Mutating a minibinder against a Micrococcales oxidoreductase

The target was an oxidoreductase from Micrococcales, or possibly one domain of it.

Target sequence: MLAHFRDFERTRVGVEAYIEPATNVTGSTMVLVDFQGEWTRRAIPDHAAGMSLAKDLGIPYYDINLTGYPQRMRDWNTRQRIERERRSRGEP

Starting binder: PFNFSEEEKKEIRKIRNRIIKELMDIHDSVWLIFKELLKKASGKEKKELMRIYKKIPFIIHRLVQIVTAIARYLLGAGDDANDDDFAYFNR

This is the structural model for those sequences.
């Protein structure tokens, strides 16, 4: 978990953290999003661990329940879906 | 402590959520501007642009915290504002 997030931040530009708190049935998660909108997601022990890790990485962090995810992440997901569909039709 | 009605408390929460939405819209707009500027930049200019850009999300983060704290104070719910506000958003 920790090594994965450090590698993502080290190899990318403009990384920000988005923390989702635990629910009754799921644990907390953290999502890192780079400048292009590409993202990675891993479970974390709790919200405080996510904040501490973001501070150690030197990146901004947000609570998803207040802010939602950034527009660039949605745009990235849309581009990936369109590319998959185009390949499905044109290239086996 | 304030004695707001249930309707007034709902309005305070709506205003909080609206302000945070607007802050994130600014965050996204600044990202778009810097994305366009970076397309034209050299390596040296890119470093400087990214240095400037990186400050904005930290500022937005602090403003979200301030707005949340003000709403919590107005609602009179110091400790439970952290959990209740988050749970309310998820519902």
């Amino acid at each position: 978990m920790l090594a994965h997030f450090r590698d993502f931040e080290r190899t990318r530009v403009g990384v920000e953290a988005y923390i989702e708190p635990a629910t009754n049935v799921t644990g907390s998660t953290m999502v890192l999003v780079d400048f292009q909108g590409e993202w990675t997601r891993r479970a974390i022990p709790d919200h405080a661990a996510g904040m501490s890790l973001a501070k150690d990485l030197g990146i901004p962090y947000y609570d998803i329940n207040l802010t939602g995810y950034p527009q660039r992440m949605r745009d990235w997901n849309t581009r990936q879906r369109i590319e998959r569909e185009r390949r499905s039709r044109g290239e086996p | 402590p304030f004695n707001f009605s249930e309707e007034e408390k709902k309005e305070i929460r709506k205003i909080r959520n609206r302000i945070i939405k607007e802050l994130m819209d600014i965050h996204d707009s600044v990202w778009l501007i810097f994305k366009e500027l970076l397309k034209k930049a050299s390596g040296k200019e890119k470093k400087e642009l990214m240095r400037i850009y990186k400050k904005i999300p930290f500022i937005i983060h602090r403003l979200v915290q301030i707005v949340t704290a003000i709403a919590r104070y107005l609602l009179g719910a110091g400790d439970d504002a952290n959990d209740d506000d988050f749970a309310y958003f998820n519902r």

All structures and binding effects here were predicted, not measured, and may be mistaken.

The first mutant, M24->N + F34->M, badly underperformed the starting design in silico. On the binder's first helix, M24 had rested against target Y62 and T67, while F34 only grazed target F35. Afterward, the binder could not be placed reliably. Short, polar asparagine may have failed to fill methionine's space, though neither substitution was tested alone. The starting design remained the template, the best design so far and the basis for the next mutant.

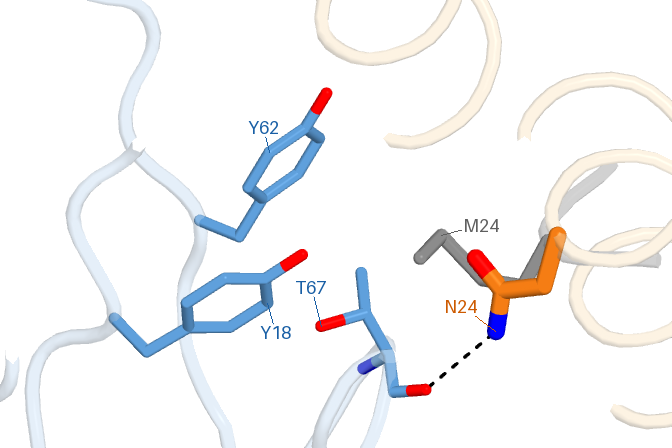
M24->N near target Y18, Y62 and T67, with the old side chain in gray, the new one in orange and target residues in blue. Here and below, any dashes link polar atoms that lie close in one sampled model; some don't hold up in repeat predictions, and the text doesn't count them.

With P57->Y + H61->M + F86->Q, predicted affinity fell sharply. In the binder's second helix, P57 had touched target E16 and P60 and made a backbone hydrogen bond to target Y62. Binder H61 had lain against target Y61 and Y62, hydrogen-bonding to the former's backbone, and F86 in the third helix had met target L66. No dependable complex emerged to show which loss mattered.

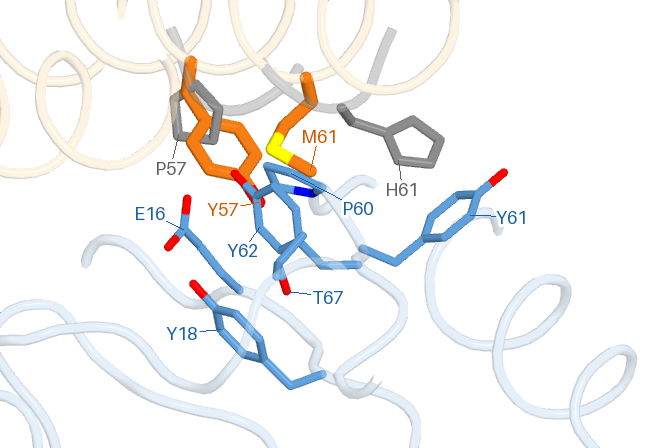
P57->Y and H61->M, overlaid on the template's pose, near target E16, P60, Y61 and Y62.

Predicted binding was weaker for W31->E + F86->Y. The first helix's W31 had sat against target F35 and R72 and hydrogen-bonded to the F35 backbone. Glutamate touched both and formed a salt bridge with R72, while binder K35 took over the backbone bond. These gains apparently did not make up for losing the broad tryptophan ring, the contact between position 86 and target L66, or both.

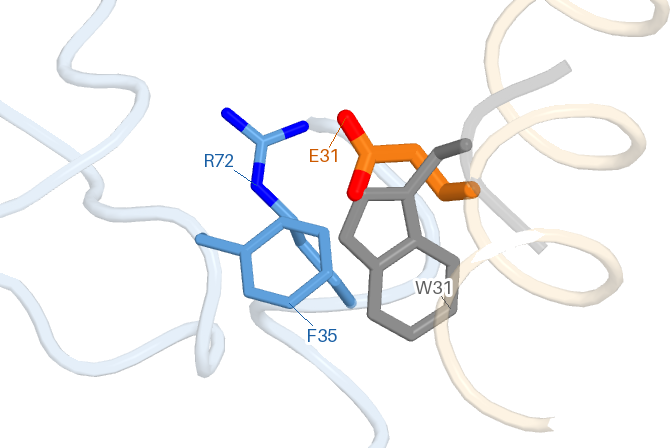
W31->E beside target F35 and R72.

F34->N + P57->K + F58->D was far less likely to bind, by the model, which found no convincing arrangement for the pair. Binder F58 had covered target I59 and P60, with P57 also meeting that proline. Putting two charged groups against this nonpolar patch was plausibly costly, although losing the binder's F34 may have contributed.

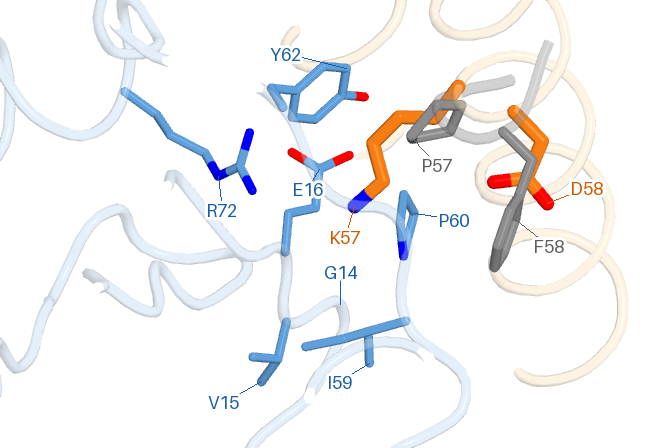
P57->K and F58->D, overlaid on the template's pose, near target E16, I59, P60 and Y62.

H61->F + R91->N outperformed the template in silico and replaced it. Phenylalanine gave up histidine's hydrogen bond but spread across target P60 as well as Y61 and Y62, and binder V64 gained a contact with Y62. At the binder's tail, N91 only brushed target K55 and Y61, where arginine had made no lasting contact. A nonpolar ring suits a surface of proline and tyrosines, making F61 the likelier, though unproven, contributor.

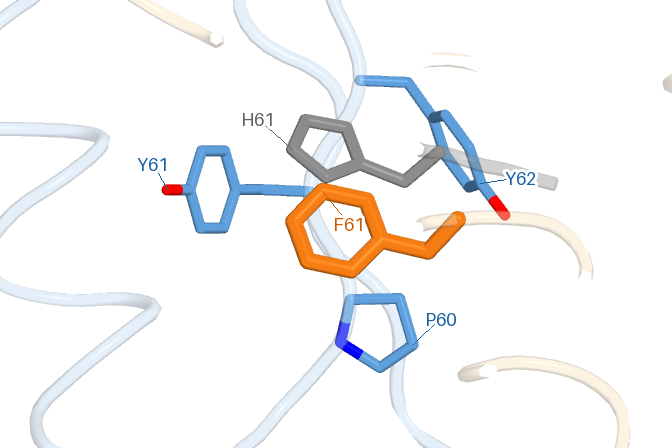
H61->F against target P60, Y61 and Y62.

On this new template, M24->Q + Q65->I + D85->K was expected to hurt binding severely. Binder Q65 had only skimmed target Y61, and D85 had no stable partner, whereas M24 had leaned on target Y62 and T67. The model could no longer settle on a complex. This had now happened with both amides at position 24, casting suspicion on them.

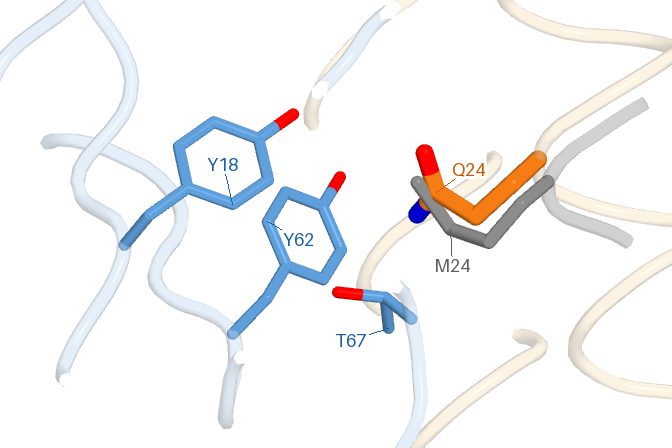
M24->Q near target Y18, Y62 and T67.

Predicted affinity dropped steeply for N17->Y + Y53->V + F61->L. Shrinking Y53, in the binder's second helix, removed its contact with target F35 and left a faint one with G14. Leucine at 61 kept target P60 and Y62 but lost Y61, binder V64 left target Y62, and position 17 no longer grazed target L66. Binder W31 and P57 gained contacts, but the loss of two aromatic rings probably outweighed them.

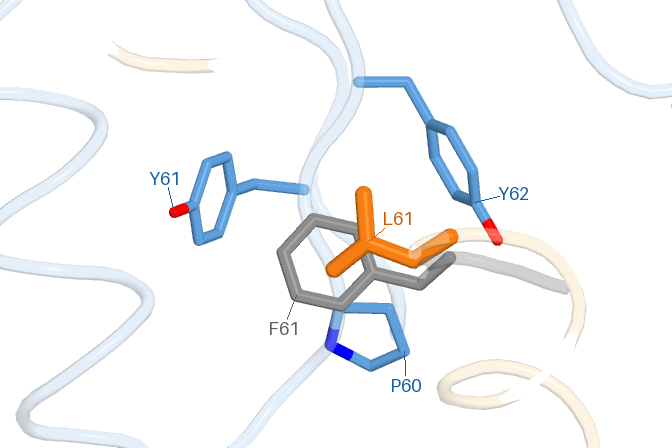
F61->L against target P60, Y61 and Y62.

I20->V + Y53->K also underperformed by a wide margin in silico. Valine in the first helix still met target L66 and T67, and lysine still reached target F35, so the contacts did not explain the drop. One possibility is that target F35 is better served by an aromatic neighbor at binder position 53 than by lysine or valine.

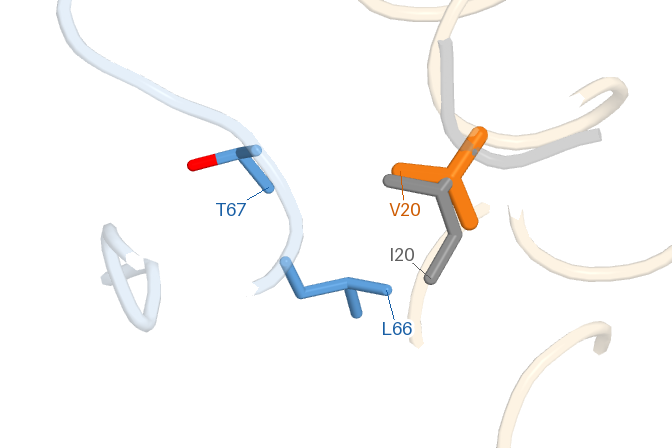
I20->V beside target L66 and T67.

For W31->D + F86->L, predicted binding was much weaker. Aspartate formed a salt bridge with target R72 but lost both the packing and the backbone hydrogen bond with target F35. Binder F86 had no persistent contact in this template, nor did leucine, which pointed to position 31. As with glutamate, a charge pair seemed a poor trade for tryptophan's large ring.

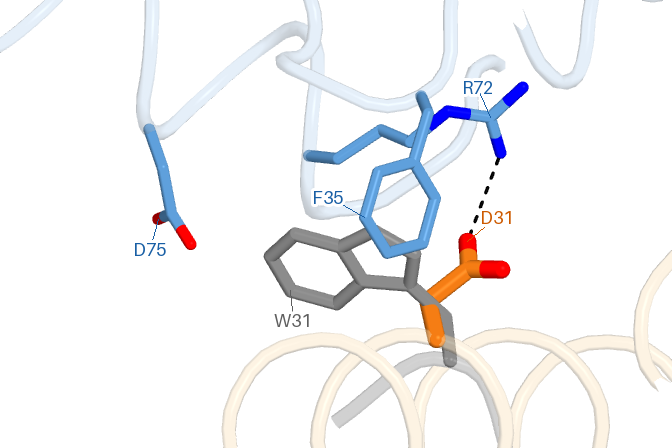
W31->D among target F35, R72 and D75.

Predicted affinity rose with L38->I + I66->T + F86->I, and all three substitutions were carried forward as the new template. Isoleucine at 38, in the first helix, lay against target F35 just as leucine had. Binder positions 66 and 86 made no sustained contact with the target before or after. The contacts therefore left the gain unexplained.

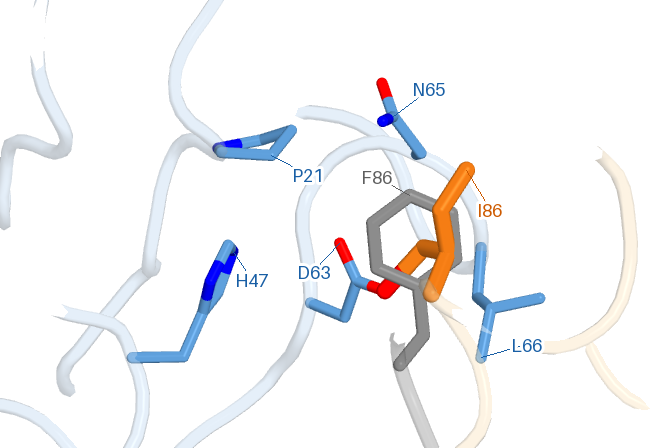
F86->I with target P21, H47, D63, N65 and L66.

I20->V + I38->L + A81->P left predicted binding essentially unchanged, and the template was kept. Valine preserved the contacts with target L66 and T67, leucine preserved the one with target F35, and binder position 81 stayed out of the interface. This suggested that Y53->K had been the damaging partner of I20->V earlier, and that the choice between isoleucine and leucine at 38 mattered little.

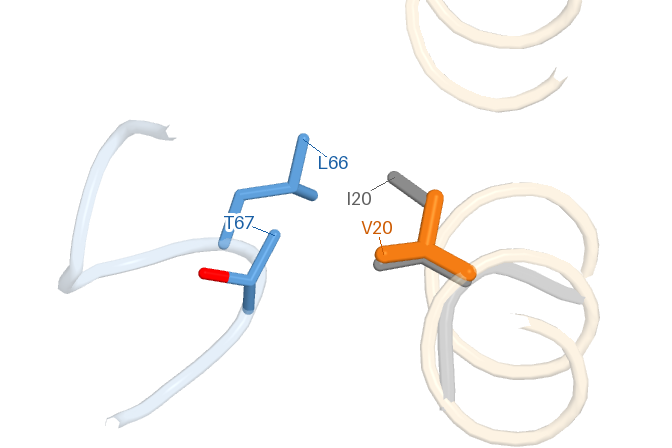
I20->V next to target L66 and T67.

By the model, W31->D + P57->K + N82->T was much less likely to bind, and it yielded no trustworthy complex. Binder N82 had not engaged the target, and P57 now only brushed target E16, P60 and Y62. Removing W31 from target F35 and R72 could account for the result, though P57->K had also appeared in an earlier steep decline.

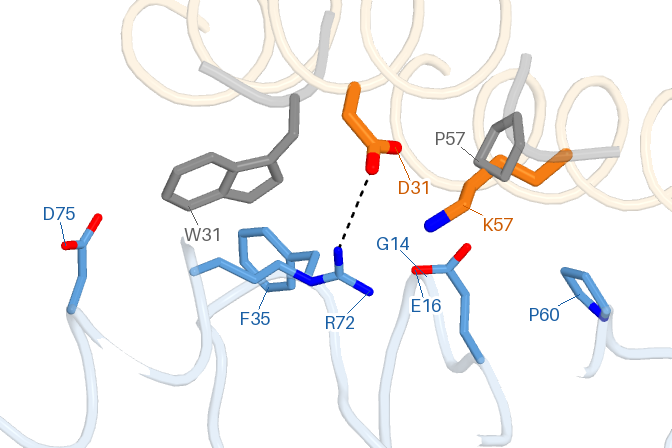
W31->D and P57->K near target E16, F35, P60 and R72.

W31->D + A81->P + D84->E fell far short of the template in silico, leaving the binder's placement uncertain. Neither third-helix position had been in regular contact with the target, and A81->P had already appeared in a neutral mutant. The simplest reading was again that aspartate could not replace tryptophan against target F35.

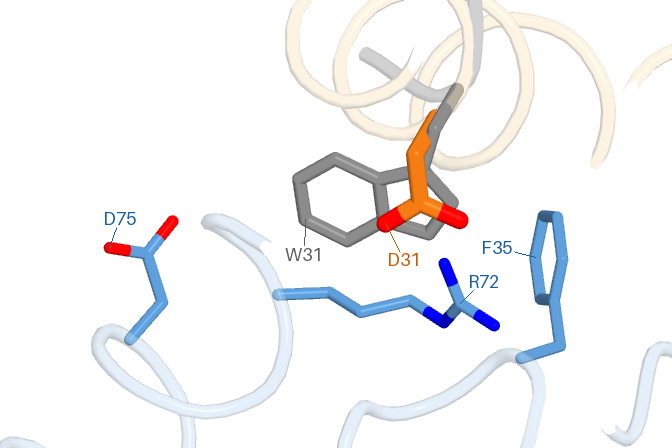
W31->D, overlaid on the template's pose, near target F35, R72 and D75.

A41->G + P57->K + D83->E brought a large fall in predicted affinity, with no well-defined binding mode. Binder A41, in a loop, and D83 had no firm target partners, leaving P57 as the main suspect despite its light contacts. Proline is compact and restricts the backbone, so it may have shaped the second helix to fit near target P60 in a way neither lysine nor tyrosine could.

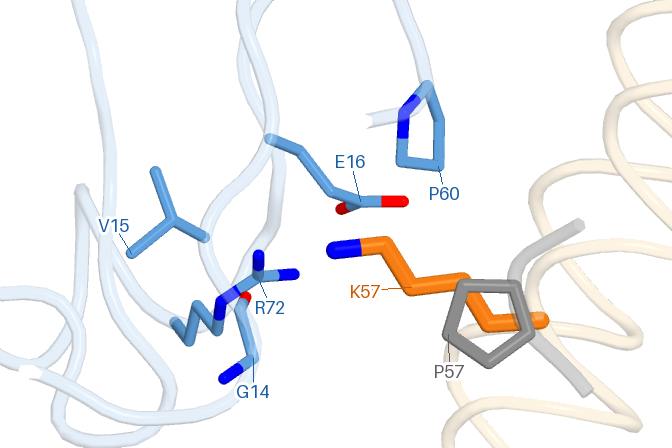
P57->K, overlaid on the template's pose, near target G14, E16 and P60.

M24->Y + F61->M + V64->L was expected to hurt binding. Binder M24 had touched only target T67 in this template, and tyrosine added packing with target Y18 and P70 and a hydrogen bond to Y18. Methionine at 61 kept target P60 and Y61 but lost Y62, which leucine at 64 still met. The binder also shifted, so the bulkier residues may have disturbed its fit, or the F61 ring may have been missed.

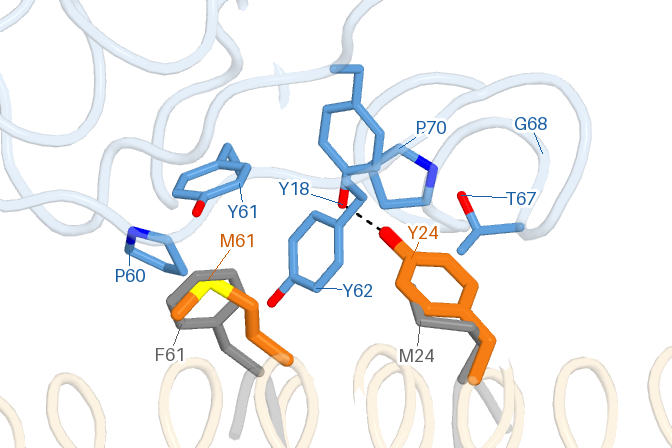
M24->Y and F61->M among target Y18, P60, Y61, Y62, T67 and P70.

M24->R + F58->M + I86->V performed about as well as the template in silico and was not adopted. Arginine kept the contact with target T67, lay along Y62, hydrogen-bonded to Y18 and Y62, and formed a salt bridge with E16, but it also approached the positively charged target R72. Methionine at 58 held target I59 and P60 while losing G58, and valine at 86 newly reached target M51 and Y61. Elsewhere, binder I20 lost target T67, and packing against target E16 passed from binder H27 to P57. Gains and losses may have canceled.

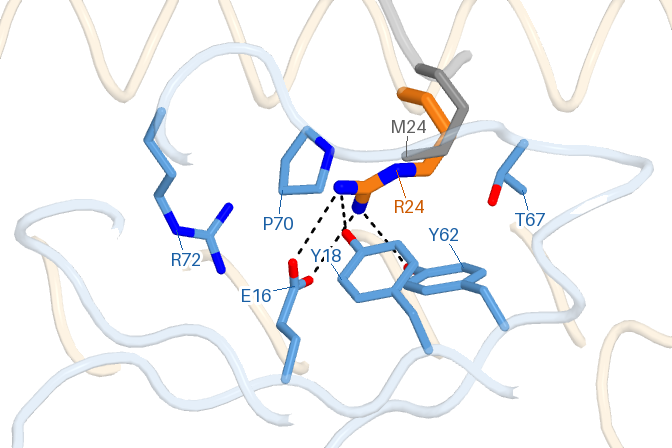
M24->R among target E16, Y18, Y62, T67 and R72.

The best design overall carried L38->I + H61->F + I66->T + F86->I + R91->N. Its predicted binding was far stronger than the starting design's, and its interface was modelled with confidence.

Final binder: PFNFSEEEKKEIRKIRNRIIKELMDIHDSVWLIFKELIKKASGKEKKELMRIYKKIPFIIFRLVQTVTAIARYLLGAGDDANDDDIAYFNN

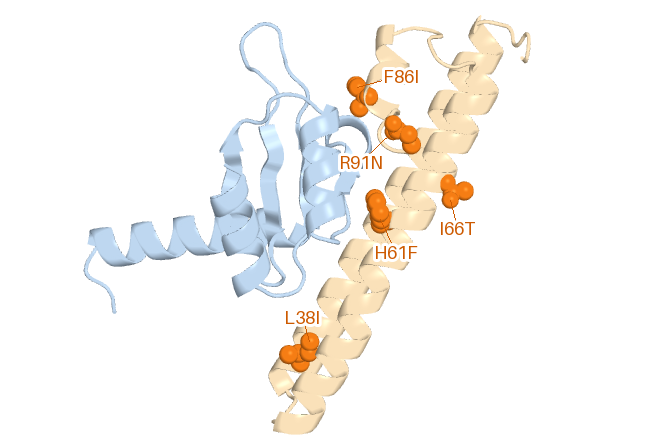
The final complex, with the target in pale blue, the binder in pale orange and the side chains changed from the start as orange spheres.

The predictions favored a binder that covered two largely nonpolar target patches with its first two helices. Around target F35, that meant tryptophan at 31, supplying both a broad ring and a hydrogen bond, probably an aromatic at 53, and isoleucine or leucine at 38, supported by binder K35 and M50. Along target G58 to Y62, it meant proline at 57, phenylalanine or perhaps methionine at 58, and phenylalanine at 61, with V64 alongside.

Near target L66 and T67, the model accepted isoleucine or valine at 20 and a long, flexible methionine or arginine at 24. Hydrogen bonds from binder H27, D28 and Q65 to target E16, the Q71 backbone and Y61, respectively, completed the interface, though their individual value was not tested.

The predictions argued against acids at 31, lysine or tyrosine at 57, aspartate at 58, amides at 24, and giving up the rings at 53 and 61, all inferred from substitutions made in combination. Mutants that added a salt bridge never improved on the template, and the model generally preferred those that preserved close nonpolar and aromatic packing.